The target is an IDEAL domain-containing protein from Bacillales.

Target sequence: MRKEKRGDRVVTMEDVIRAYKCRDPEERIPVLRLELDYELALLYEAMRSQNYIQKQKCLQRLWELRRELLMLEEL

Starting antibody Fv, numbered sequentially along each chain: VH: QVQLQQWGAGLLKPSETLSLTCAVYGGSISGHFWSWIRQPPGKGLEWIGEINYTGLKAYNPSLKSRVTMSVDTSKNQFSLKVSSVTAADTAVYFCARDSLGDDGKAVWGKGTTVTVSS VL: QSVLTQPPSASGTPGQRVSISCSGSSSNIGIDGVWWYQQLPGTAPKLLIFLNNYRPSGVPDRFSGSKSGTSASLAISGLRSEDEADYYCAAMDDSLIAWVFGTGTKVTVL

Every structure and binding effect described here is a computational prediction, not a measurement.

The first mutant carries L:I97->L in CDR-L3 (H: and L: mark the binder's heavy and light chains, and target residues have no prefix). The original isoleucine rests against E74. Modeling suggests that the binder retains its affinity. Leucine touches the same residue, so the two aliphatic shapes appear interchangeable here. The starting design remains the baseline.

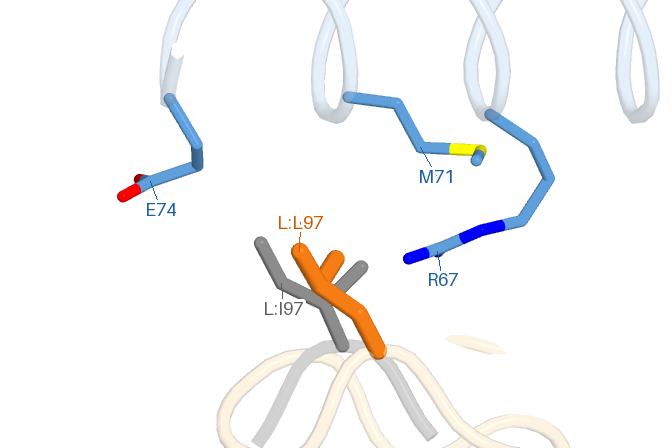
L:I97->L near R67, M71 and E74, with the old side chain gray, the new one orange and target residues blue. Only one of the repeated predictions is pictured each time, with dashes for its possible hydrogen bonds; the discussion ignores those that don't recur across predictions.

H:L56->A in CDR-H2 is paired with L:Y54->S in CDR-L2. The leucine contacts E68, M71 and L72, and the tyrosine contacts K55 and L59. Under these substitutions, predicted binding is worse. No reliable pose emerges. Both side chains shrink, so lost packing is a plausible cause, though their effects cannot be separated.

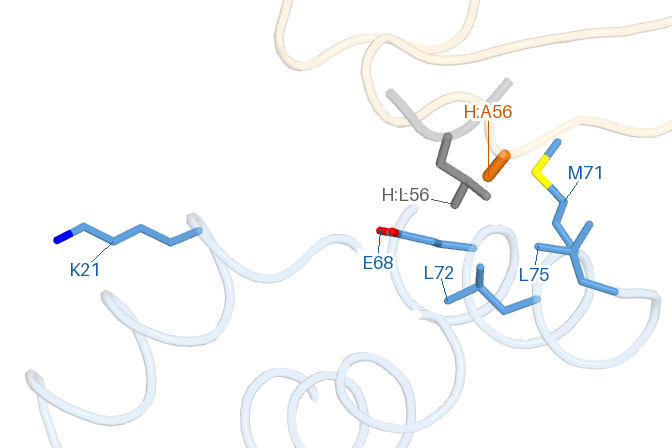
H:L56->A with K21, E68, M71, L72 and L75.

H:L100->K replaces a CDR-H3 leucine lying against Q60, while L:D32->W replaces a CDR-L1 aspartate salt-bridged to R66. The computed affinity declines from the baseline. The complex cannot be modeled with confidence, but the pair makes the binder more positive, which may suit this arginine-rich surface poorly.

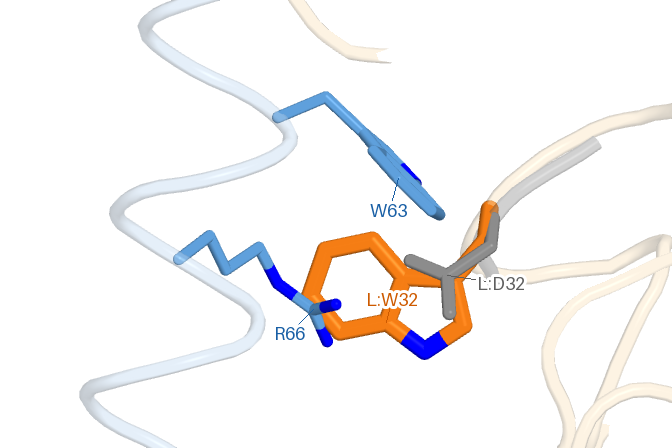
L:D32->W laid onto the earlier design's pose, beside W63 and R66.

L:D32->N alone exchanges the same partner of R66 for a neutral amide. Modeling suggests that affinity is about unchanged. Asparagine hydrogen-bonds to R66 and touches W63, and H:S99 gains a backbone hydrogen bond to E64. A polar group of similar size can apparently stand in for the charge. The substitution is not kept.

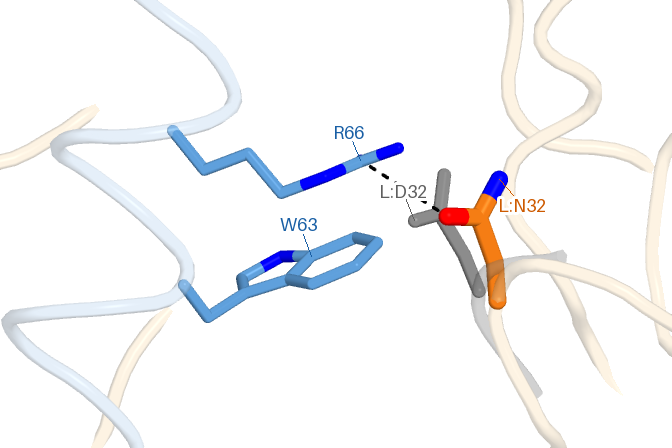
L:D32->N beside W63 and R66.

The next mutant combines H:F33->D in CDR-H1 with L:D94->L in CDR-L3. The phenylalanine lies against E68 and M71, and the aspartate pairs with R66 and touches L70. With both changes, expected binding is worse, and the binder's placement is uncertain. A carboxylate near E68, the missing ring or the lost salt bridge could each be responsible.

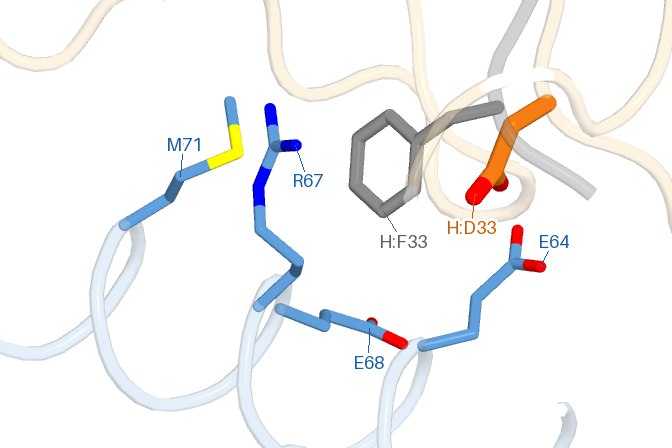
H:F33->D laid onto the earlier design's pose, with E64, R67, E68 and M71.

H:T54->S alters a CDR-H2 threonine that only grazes K21, C22 and R23. The predicted affinity stays level with the baseline, which is retained. Serine makes a backbone hydrogen bond to R23, and the threonine methyl group seems to contribute little.

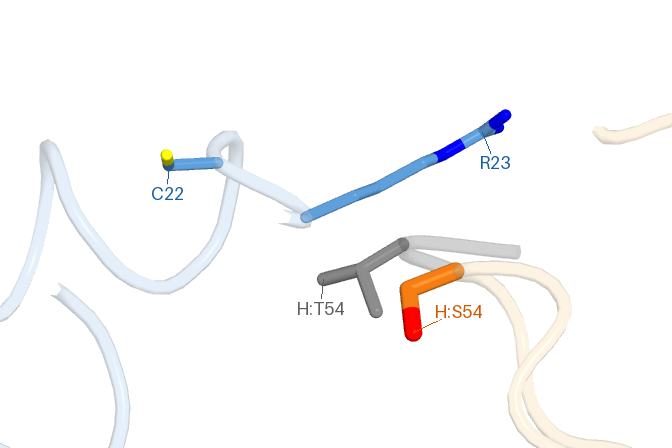
H:T54->S beside C22 and R23.

H:T54->Y places a large aromatic residue at that same loosely engaged position. Modeling suggests that the binder gains affinity. Tyrosine lies against R23 and E68 and hydrogen-bonds to E68, probably because its ring and hydroxyl span a gap that threonine and serine cannot. This mutant becomes the baseline.

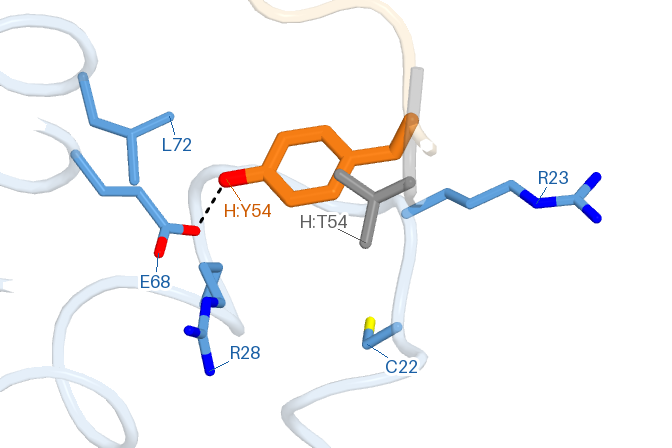
H:T54->Y with C22, R23, R28, E68 and L72.

H:S99->T in CDR-H3 comes with L:M92->F in CDR-L3. The serine touches Q60 and E64 and hydrogen-bonds to the latter, while the methionine contacts W63 and R67. Under this pair, predicted binding is better. Threonine keeps the serine's contacts and adds W63, and phenylalanine rests on R67. In addition, H:D98 gains a salt bridge to R67 and H:L100 a backbone hydrogen bond to Q60. The added bulk may tighten the fit around W63 and R67, but neither substitution can be credited alone. Both are carried forward.

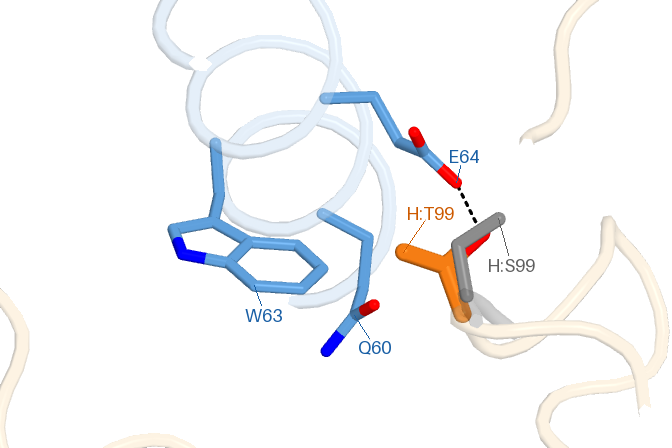
H:S99->T with Q60, W63 and E64.

H:L56->N and H:T99->K change the leucine that meets E68, M71 and L72 and the threonine that meets Q60, W63 and E64. Modeling suggests a large loss of affinity and gives no dependable pose. Asparagine is probably a poor match for the nonpolar M71 and L72, and lysine may be too long for the threonine's site.

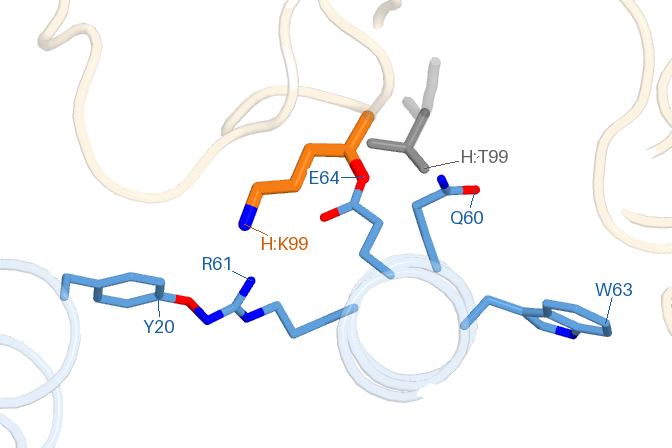
H:T99->K with Y20, Q60, R61, W63 and E64.

H:D98->L in CDR-H3 replaces the aspartate paired with R67. Under this substitution, computed binding is essentially unaffected. Leucine makes no lasting target contact. H:L100 and L:F50 lose contacts with Q60 and L:D32 loses packing with W63, while H:T99 gains a hydrogen bond to Q60 and L:I97 reaches L70. These shifts may offset one another, and the salt bridge appears dispensable. The baseline keeps H:D98.

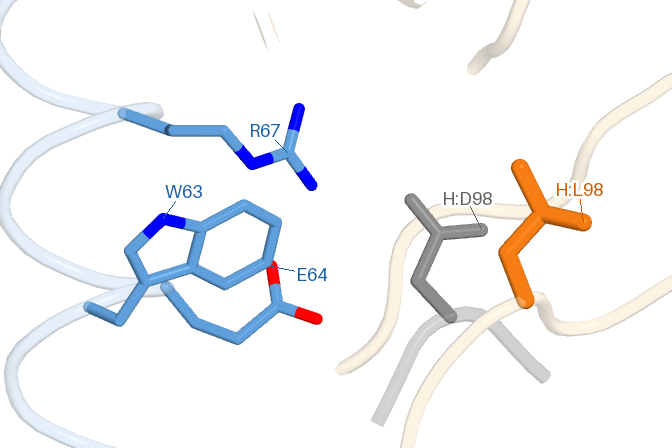
H:D98->L with W63, E64 and R67.

H:Y54->S replaces the tyrosine that touches R23 and both touches and hydrogen-bonds to E68. The predicted affinity falls below the baseline. Serine has no stable contact with the target in this model, supporting the view that the position benefits from tyrosine's reach.

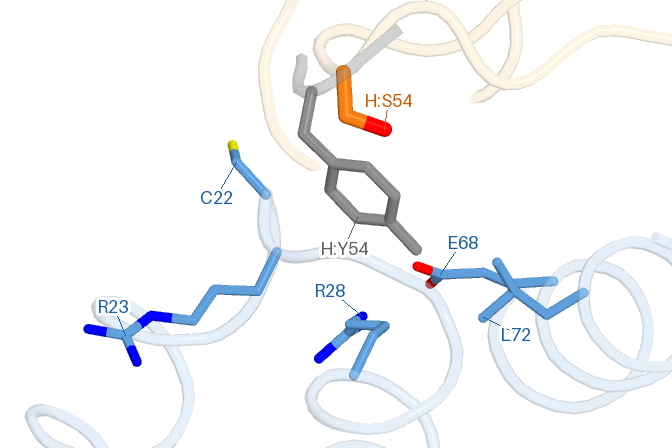
H:Y54->S with C22, R23, R28, E68 and L72.

L:L51->V shortens a CDR-L2 leucine that sits against L59. Modeling suggests that the binder loses affinity. Valine does not maintain contact with the target. Although it is also hydrophobic, it is probably too short to reach L59.

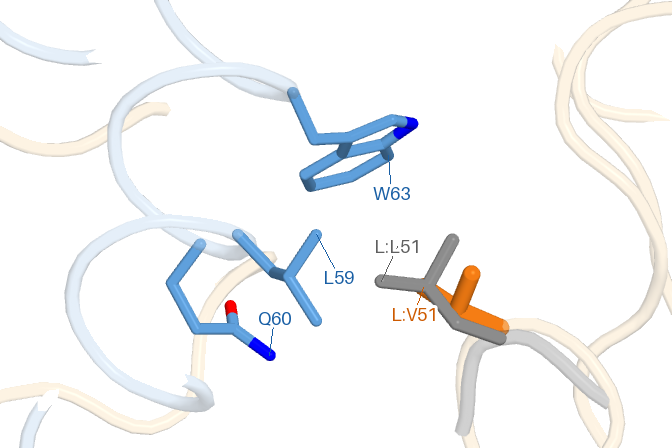
L:L51->V with L59, Q60 and W63.

L:D32->L is combined with L:W99->L in CDR-L3. Both original residues lie against W63, and the aspartate also hydrogen-bonds to it and pairs with R66. Under these substitutions, predicted binding is far worse. L:L32 keeps only the packing with W63, and L:L99 has no persistent contact. New interactions elsewhere, including a salt bridge from H:K105 to E64, accompany losses at Q60, R67 and E68. Removing an aromatic partner of W63, a polar partner of R66, or both, is the likely cause.

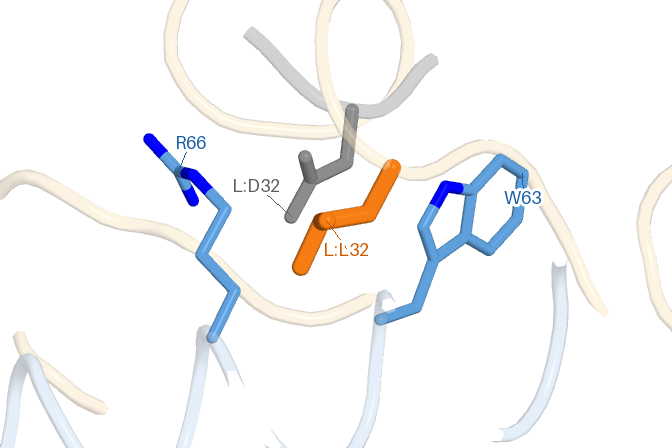
L:D32->L beside W63 and R66.

H:I29->L changes a CDR-H1 residue with no regular target contact, and H:Y54->S again replaces the tyrosine at R23 and E68. The computed affinity declines from the baseline. H:L29 remains unengaged, and H:S54 makes only a backbone hydrogen bond to R23. Since the serine alone gives a comparable result, loss of the tyrosine probably explains this one.

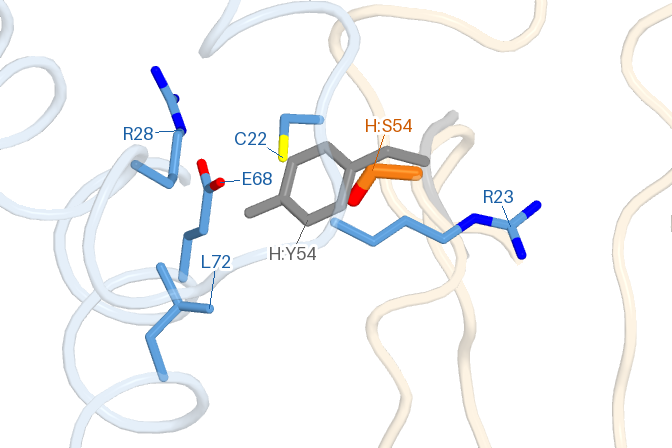
H:Y54->S in the double mutant, with C22, R23, R28, E68 and L72.

H:L100->V and H:G101->S alter adjacent CDR-H3 residues. The leucine touches Q60 and makes a backbone hydrogen bond to it, whereas the glycine has no consistent contact. Modeling suggests a gain in affinity. Valine keeps only the backbone bond and serine does not engage the target, so the direct contacts do not explain the result. Elsewhere, H:H32 gains a hydrogen bond to E64 as H:T99 loses one, H:D98 meets W63, and H:D102 meets K57. The pair may favor a better-fitting loop shape. Both substitutions enter the baseline.

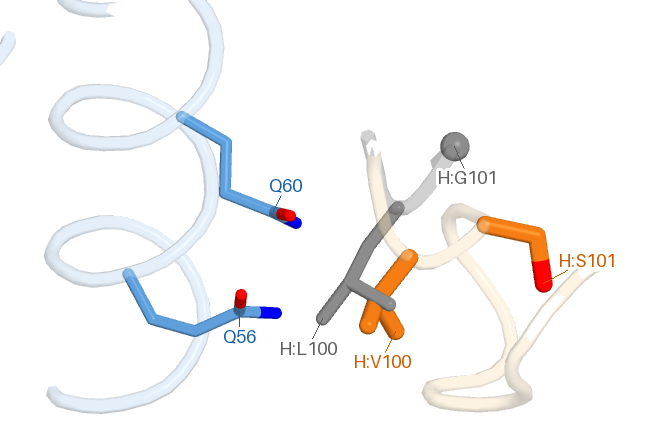
H:L100->V and H:G101->S with Q56 and Q60.

H:Y54->T replaces the tyrosine bonded to E68, and H:V100->G replaces the valine whose backbone bonds to Q60. With this pair, expected binding is far worse. Threonine touches R23 instead of E68, and glycine keeps the backbone bond. Despite some new packing at R67 and K55, H:F33 loses its backbone bond to E64 and H:T99 loses packing with Q60 and W63. Greater loop flexibility from glycine may compound the loss of the tyrosine.

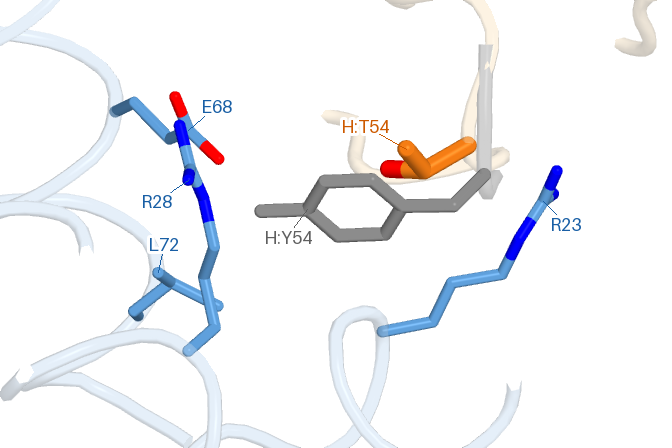
H:Y54->T with R23, R28, E68 and L72.

H:D98->R and H:D102->S replace two CDR-H3 aspartates, the first touching W63 and pairing with R67, the second touching K57. The predicted affinity drops far below the baseline. Neither new residue holds a target contact, and H:H32 and H:F33 lose their hydrogen bonds to E64. Because leucine is tolerated in place of H:D98, the missing salt bridge is unlikely to be the whole cause. Arginine's bulk, its repulsion by R67 or the loss of H:D102 may contribute.

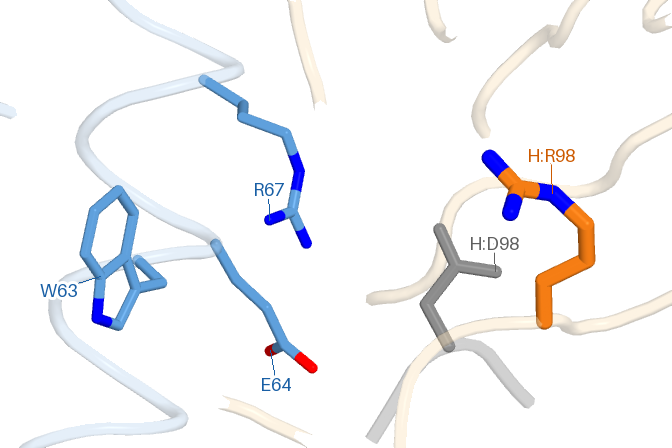
H:D98->R with W63, E64 and R67.

H:L56->F enlarges the residue facing E68, M71 and L72, while L:W99->F reduces the ring system facing W63. Modeling suggests that the binder loses much of its affinity. Without a trustworthy pose, crowding at the first site and reduced packing at the second remain only possible explanations.

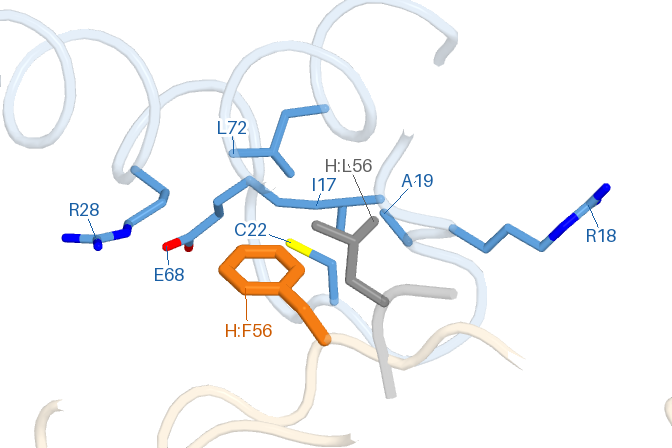
H:L56->F with nearby target residues, including R28, E68 and L72.

The best design overall carries H:T54->Y, H:S99->T, H:L100->V, H:G101->S and L:M92->F. Its predicted binding is far better than that of the starting design, and its interface is modeled with confidence.

Final sequence: VH: QVQLQQWGAGLLKPSETLSLTCAVYGGSISGHFWSWIRQPPGKGLEWIGEINYYGLKAYNPSLKSRVTMSVDTSKNQFSLKVSSVTAADTAVYFCARDTVSDDGKAVWGKGTTVTVSS VL: QSVLTQPPSASGTPGQRVSISCSGSSSNIGIDGVWWYQQLPGTAPKLLIFLNNYRPSGVPDRFSGSKSGTSASLAISGLRSEDEADYYCAAFDDSLIAWVFGTGTKVTVL

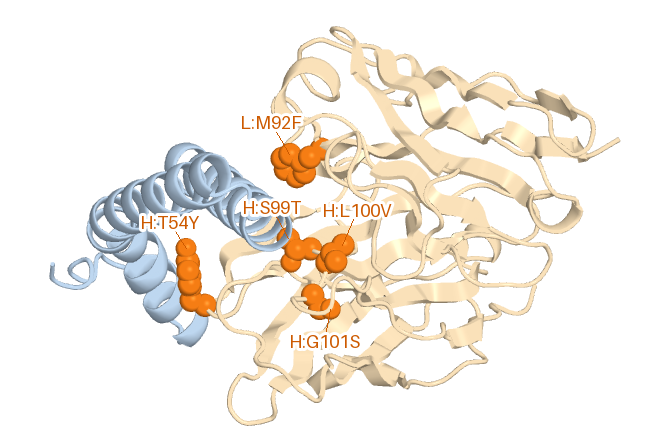
The final complex, with the target pale blue, the binder pale orange and side chains that differ from the start as orange spheres.

The predictions favor a binder that covers the nonpolar parts of the target's helical surface and gives the charged residues between them polar partners. W63 is central, surrounded by the aromatic L:W35 and L:W99 together with H:D98, H:T99 and L:D32. On one side, L59 is better served by the length of L:L51 than by valine. On the other, H:F33 and H:L56 cover the patch formed by E68, M71 and L72, and H:Y54 reaches E68 with a ring and a hydroxyl. That tyrosine is the only predicted gain isolated to a single substitution.

R66 pairs with L:D32 and L:D94, and R67 with H:E50 and H:D98, although asparagine can replace L:D32 and leucine can replace H:D98. Compact, beta-branched residues in CDR-H3 are favored as parts of pairs, H:T99 with the aromatic L:F92 and H:V100 with H:S101. Either isoleucine or leucine serves opposite E74.

The predictions argue against shortening H:Y54 or L:L51. On the less direct evidence of double mutants, they also disfavor replacing H:F33, H:L56 or L:W99, putting nonpolar residues opposite R66, changing H:V100 to glycine, and introducing lysine or arginine at H:98 through H:100.